Interviewer: How does a small protein grip a site where strand backbone, greasy side chains and charged groups lie side by side? That is the problem posed by this DUF4265 domain-containing protein from Streptomyces.

The target is: MAMTDLAPFGLGRMLEQLWLRENSGGSGYEVCCVPFYAYGLSLGDVVGKSGADFIDRLIVKSGRRVLRVLFADSQDSMEARSALREAVAEVGLLSEWNGDRHVAIDVPGNAMMQRVFDSVREDVAAGNAFWEWGDSKVFETI

The starting minibinder is: MRYEFTLPFGEGRTVSASADVDLDTAEDRPYRLIIQYDDDGDLDLKEVVEKMEEKFEKWLDEVLNR

Modelled complex:
């Protein structure tokens, strides 16, 4: 595993740990989790490390994307979170939750995402949910 | 399962970390650390990472009865 420094993305004083496995070619490491905060990194990407502890370069893109959804801190968002979970399951996507209000969804290159977007449409319009693509910025390091 | 904690790093500074743990995969990918710290100049980020990892590994050993 290794840390990603989030400062280049405007998230100063934050580190995100990612799980890595050795790349089958023996060069670099494959990302084996769905990033919550790091931009430009996705499941299956091949990365390099600076020493043992920090990811310092992107080597190969997997072709997968990450969709992140953040729900407002309100009790009213519980039904919206359930609707999102159901949509993700119906499409057959992998997801990881950071707490109970923040989810990172793995998106294969040909995934049909309409059900996922529809599930949160009203909450986004009301300002109770927000989403972003994880590749809205390129990966970079300090 | 969610786990959160804060560690002191001298001179009144603290570092916070959180992790969600999926016990079904805990042997391979036991946690996902998010670390937040105050940038008051001289924190050794390598030391922060190592201490946070050590803390979560000890907690995980307790949860798994290891």
């Amino acid at each position: 595993m290794a840390m990603t420094d989030l400062a280049p993305f405007g998230l100063g004083r934050m580190l995100e740990q990612l799980w890595l496995r050795e790349n089958s070619g023996g060069s670099g490491y494959e990302v084996c989790c769905v990033p919550f905060y790091a931009y430009g990194l996705s499941l299956g990407d091949v990365v390099g490390k600076s020493g043992a502890d920090f990811i310092d370069r992107l080597i190969v893109k997997s072709g997968r994307r990450v969709l992140r959804v953040l729900f407002a801190d309100s009790q009213d968002s519980m039904e919206a979170r359930s609707a999102l979970r159901e949509a993700v399951a119906e499409v057959g996507l992998l997801s990881e939750w950071n707490g109970d209000r923040h989810v990172a969804i793995d998106v294969p290159g040909n995934a049909m995402m309409q059900r996922v977007f529809d599930s949160v449409r009203e909450d986004v319009a009301a300002g109770n949910a927000f989403w972003e693509w994880g590749d809205s910025k390129v990966f970079e390091t300090i | 399962m969610r786990y959160e904690f804060t560690l002191p790093f001298g001179e009144g500074r603290t570092v916070s970390a959180s992790a969600d743990v999926d016990l079904d995969t805990a042997e391979d990918r036991p946690y996902r650390l998010i670390i937040q710290y105050d940038d008051d100049g001289d924190l050794d980020l390598k030391e922060v990472v190592e201490k946070m990892e050590e803390k979560f590994e000890k907690w995980l050993d307790e949860v798994l009865n290891r």

Designer: The binder's third strand, Y31 to Y37, runs along target R13 to W19, pairing through backbone hydrogen bonds, while its helix meets target M1 and M3. All structures and binding changes here are computed predictions, not measurements.

Interviewer: What happens with the binder mutations L33S, I34A and V49Y?

Designer: Predicted affinity falls sharply. Originally L33 lies against target M3 and Q17, I34 against target E16 and Y37, and V49 against target M3. The mutant has no reliable placement. Shrinking two strand side chains probably strips away packing, and tyrosine may crowd the helix.

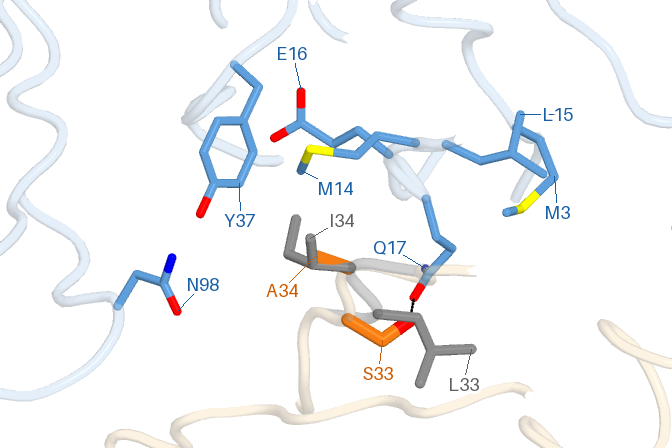
L33S and I34A near target M3, E16, Q17 and Y37, with old side chains gray, new ones orange and target residues blue. Dashes in these pictures mark polar contacts in a single prediction; a bond that most other predictions lack is treated as absent in the text.

Interviewer: And Y31R, Y37T and D39N?

Designer: This mutant ranks lower than the start, and its pose is uncertain. Binder Y31 normally covers target M1 and W19, binder Y37 meets target R13 and L15, and D39 only grazes that arginine. Losing the rings at both ends of the strand is a plausible cause.

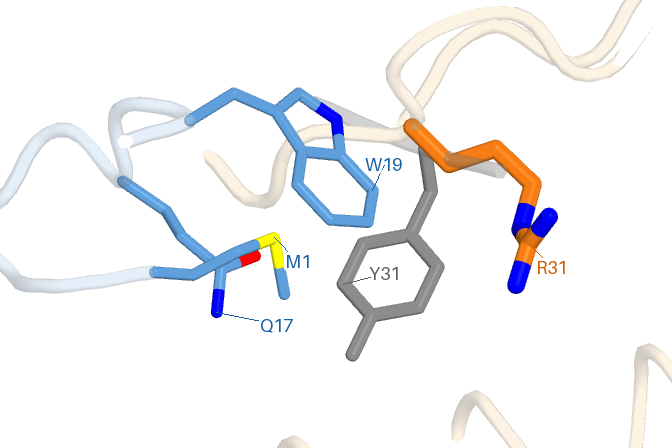
Y31R beside target M1, Q17 and W19.

Interviewer: How about L33K with E53S?

Designer: The predicted effect is strongly negative. Lysine puts a charge where leucine touches target M3, and serine shortens a side chain that reaches target M1. Neither seems suited to nonpolar methionines, though there is no dependable pose to inspect.

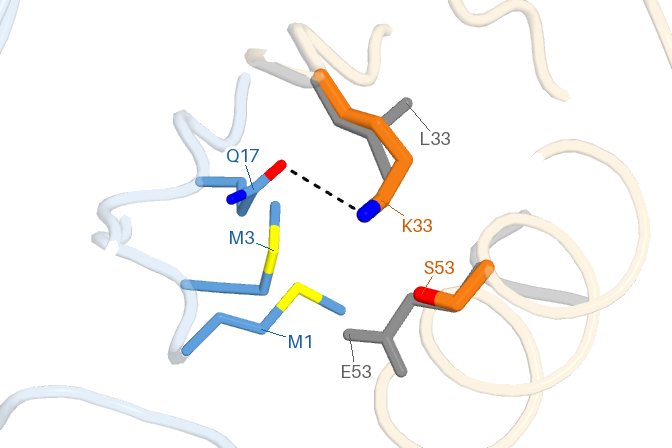
L33K and E53S with target M1, M3 and Q17.

Interviewer: What do R29Q, L33P and V49F do?

Designer: Together they are predicted to be very harmful, leaving no credible pose. R29 ordinarily contacts target W19 and C32, and V49 target M3. My main suspect is proline, which lacks the amide hydrogen that L33 can offer when pairing with target Q17.

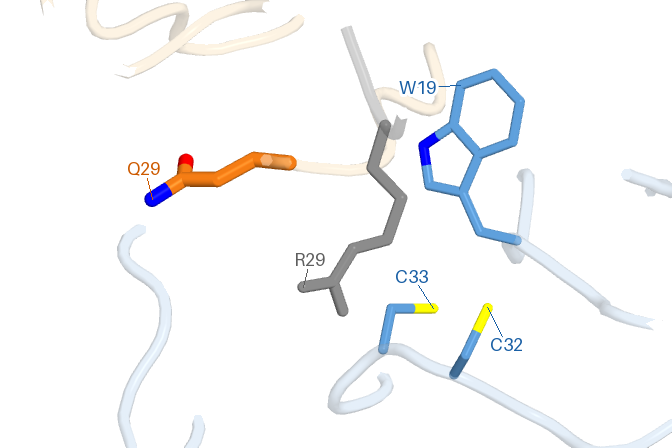
R29Q, overlaid on the earlier pose, near target W19, C32 and C33.

Interviewer: And R2I, D28W and D39E?

Designer: The mutant ranks far lower and cannot be placed reliably. Isoleucine cannot reproduce an arginine side chain's hydrogen bond to target N98. D28 and D39 only skim target W19 and R13, respectively, so a bulky tryptophan might disturb the loop, but the cause is unresolved.

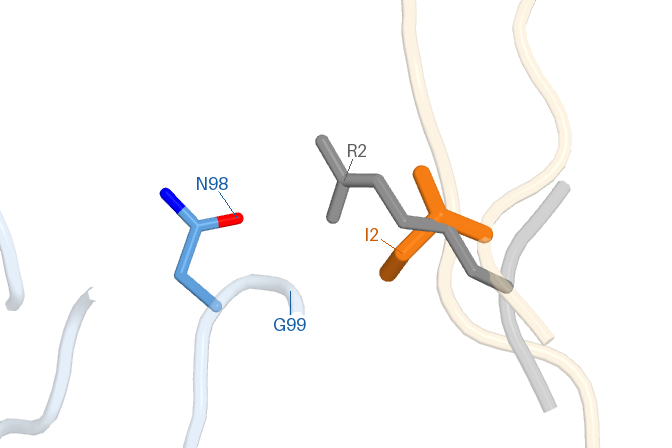
R2I beside target N98 and G99.

Interviewer: What about R2E, D39E and E50Q?

Designer: These are predicted to be harmless but no help, so the start remains the current lead. E2 lets go of target N98 and G99, E39 still grazes target R13, and Q50 removes a like charge near target D53. Either the R2 contacts matter little, or losses and gains cancel.

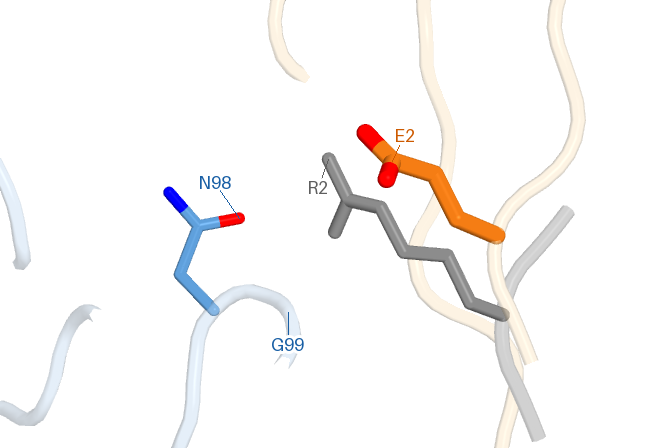
R2E beside target N98 and G99.

Interviewer: And R29Y with I35M?

Designer: Predicted affinity is about level, and neither is kept. Y29 still meets target W19 and trades a hydrogen bond to target C32 for packing. M35 preserves isoleucine's contacts with target M3 and L15, suggesting that another hydrophobic side chain can serve there.

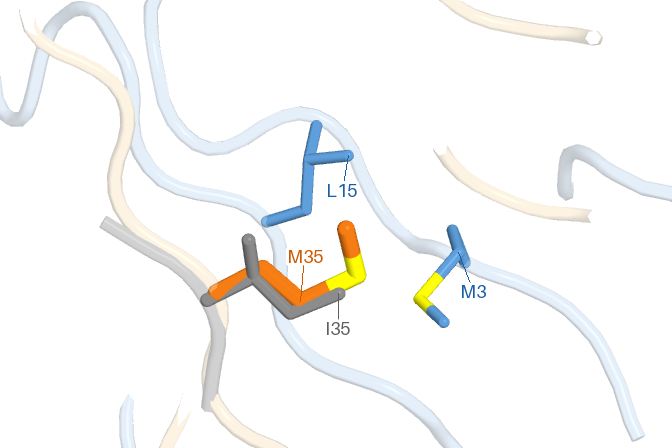
I35M with target M3 and L15.

Interviewer: How do D28L, I35D and Y37D fare?

Designer: This is expected to be a much weaker binder, with no settled pose. D28 is peripheral, but binder I35 and Y37 both rest on target L15. Carboxylates are probably costly to bury against that leucine.

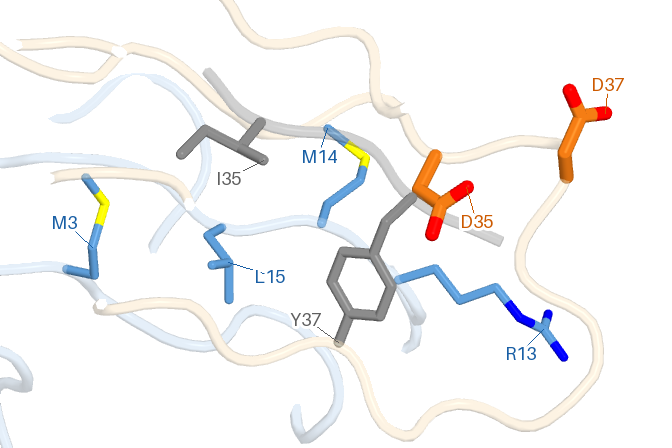
I35D and Y37D, overlaid on the earlier pose, with target M3, R13, M14 and L15.

Interviewer: What about I34R with E50F?

Designer: It ranks lower. R34 keeps target Y37 and hydrogen-bonds to target N98, but gives up packing against target E16, while F50 finds no lasting partner. Binder E53 gains a hydrogen bond, yet R29 and R32 lose bonds to the target backbone, so the arginine may unsettle its neighbours.

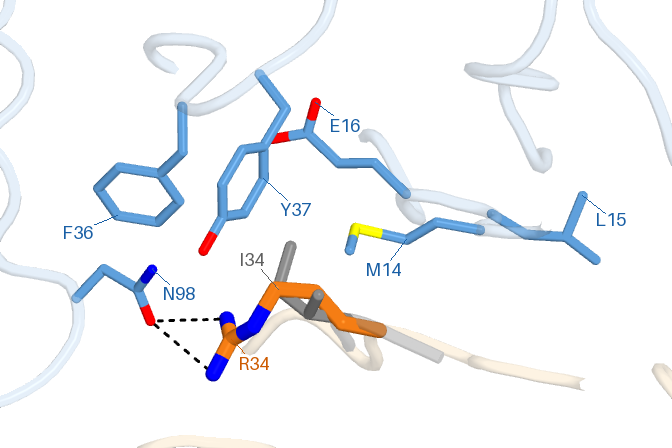
I34R among target E16, F36, Y37 and N98.

Interviewer: And R29D, Q36E and E57Q?

Designer: Predicted affinity rises, making this the current lead. D29 leaves target W19 and C32, E36 touches target M14 just as glutamine does, and position 57 stays off the interface. Binder E53 gains target M3 while R2 loses target G99. These contacts do not clearly explain the gain.

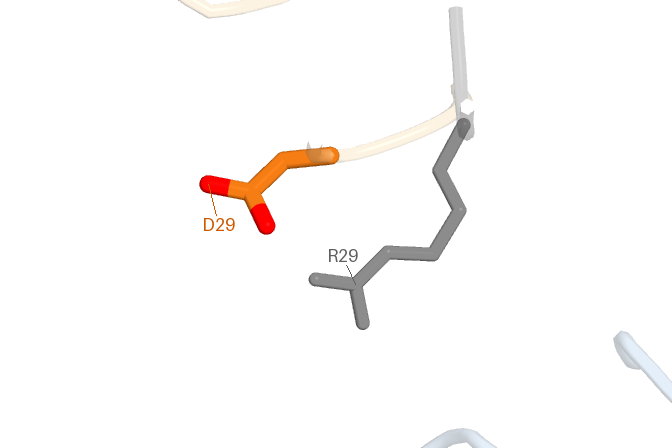
R29D, with the old binder overlaid on the new pose and no target residue near enough to draw.

Interviewer: From there, what do R32L and E36P do?

Designer: Their predicted effect is severely negative, and no convincing pose emerges. R32 forms salt bridges with target E16 and E96, which leucine cannot. Proline, replacing a contact with target M14, may also distort the strand.

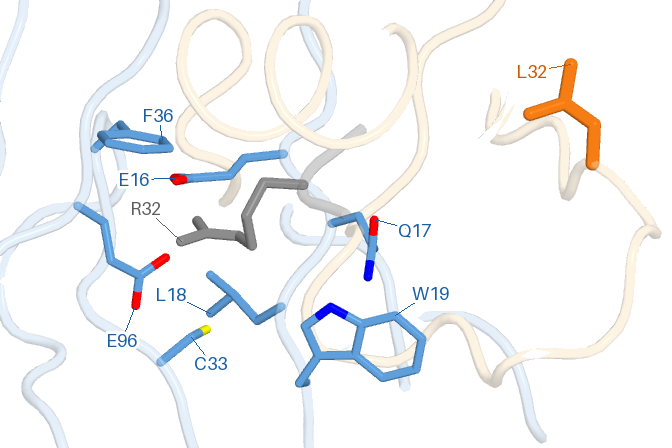
R32L, overlaid on the earlier pose, among target E16, F36 and E96.

Interviewer: And V15A, D29M and E53L?

Designer: The mutant ranks higher and becomes the current lead. M29 reaches target W19 and C32, which aspartate does not. L53 retains target M1 and M3 without bringing a charge to them, and position 15 remains outside the interface. Better hydrophobic matching is likely, though the credit cannot be divided.

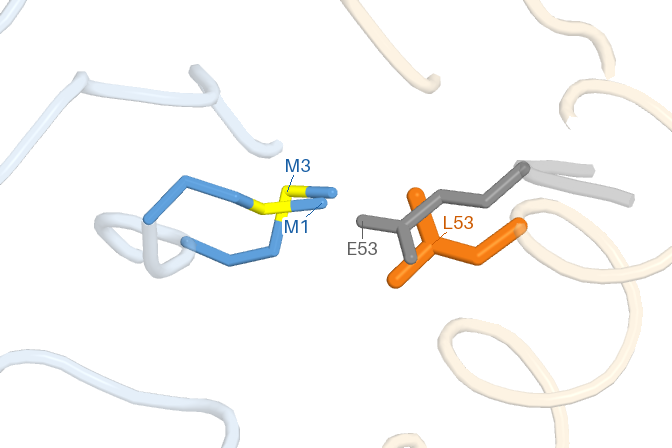
E53L beside target M1 and M3.

Interviewer: What about D20N with E36D?

Designer: The predicted effect is neutral, so the current lead stays. N20 keeps the hydrogen bond to target G99 and adds bonding and packing with target N98. The shorter D36 only brushes target M14, perhaps offsetting that gain.

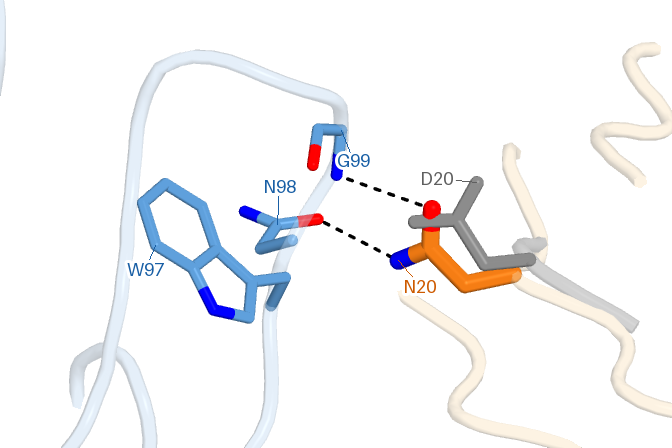
D20N near target W97, N98 and G99.

Interviewer: And Y31H, R32N and Y37D?

Designer: Predicted affinity falls steeply, with no trustworthy pose. Asparagine cannot replace the salt bridges to target E16 and E96. The tyrosines covering target W19 and L15 also become smaller and more polar, which probably adds to the damage.

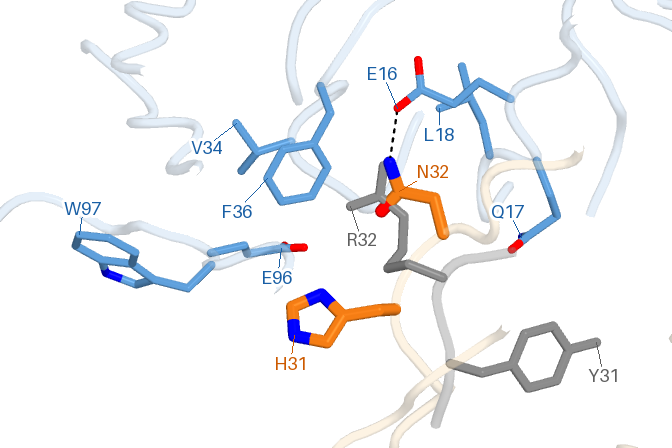
R32N and Y31H with target E16, Q17, F36 and E96.

Interviewer: How about M29S, Y31D and D39G?

Designer: They are predicted to be very harmful. S29 releases target W19 and C32. D31 keeps its backbone hydrogen bond to target W19 but loses the ring's packing there and on target Q17. G39 adds a backbone bond to target R13, which apparently cannot compensate.

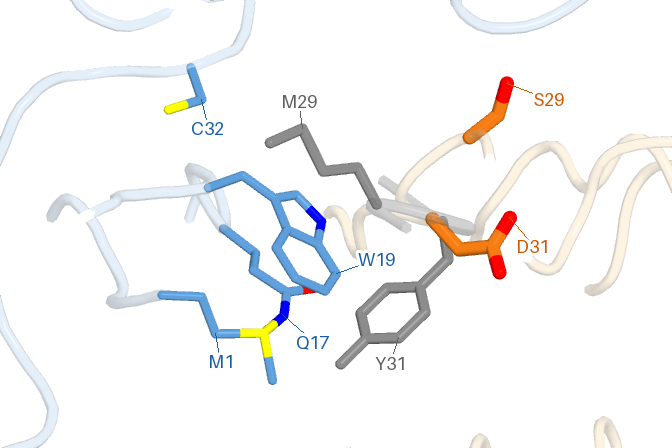
Y31D and M29S with target M1, Q17, W19 and C32.

Interviewer: And D20N with M29Y?

Designer: This is expected to be a stronger binder, and both mutations are kept. N20 again adds target N98 to its partners, Y29 takes over methionine's contacts with target W19 and C32, and binder Y31 regains target M1. Retaining E36 may let the asparagine's benefit show, but neither mutation appears alone.

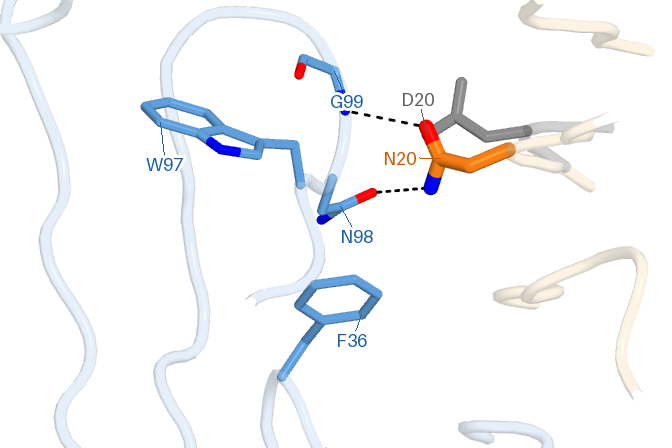
D20N near target F36, W97, N98 and G99.

Interviewer: Which design is best overall?

Designer: That one, which ranks far higher than the start and has a confidently predicted interface. It carries V15A, D20N, R29Y, Q36E, E53L and E57Q.

Its sequence is: MRYEFTLPFGEGRTASASANVDLDTAEDYPYRLIIEYDDDGDLDLKEVVEKMLEKFQKWLDEVLNR

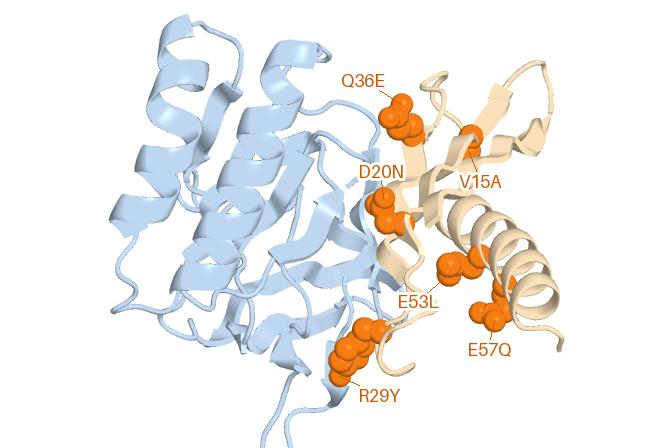
The final complex, with the target pale blue, the binder pale orange and side chains differing from the start as orange spheres.

Interviewer: So what does this target want from a binder?

Designer: The predictions favor an intact third strand, with R32 bridging target E16 and E96, hydrophobic side chains at binder positions 33 to 35, and tyrosines at 31 and 37. Around it, they favor asparagine at 20 for target N98, tyrosine or methionine at 29 for target W19, glutamate at 36 against target M14, and leucine at 53 for target M1 and M3, though all this evidence comes from combined mutations. They disfavor proline in the strand, losing R32, and small or charged replacements for the strand's hydrophobic and aromatic side chains.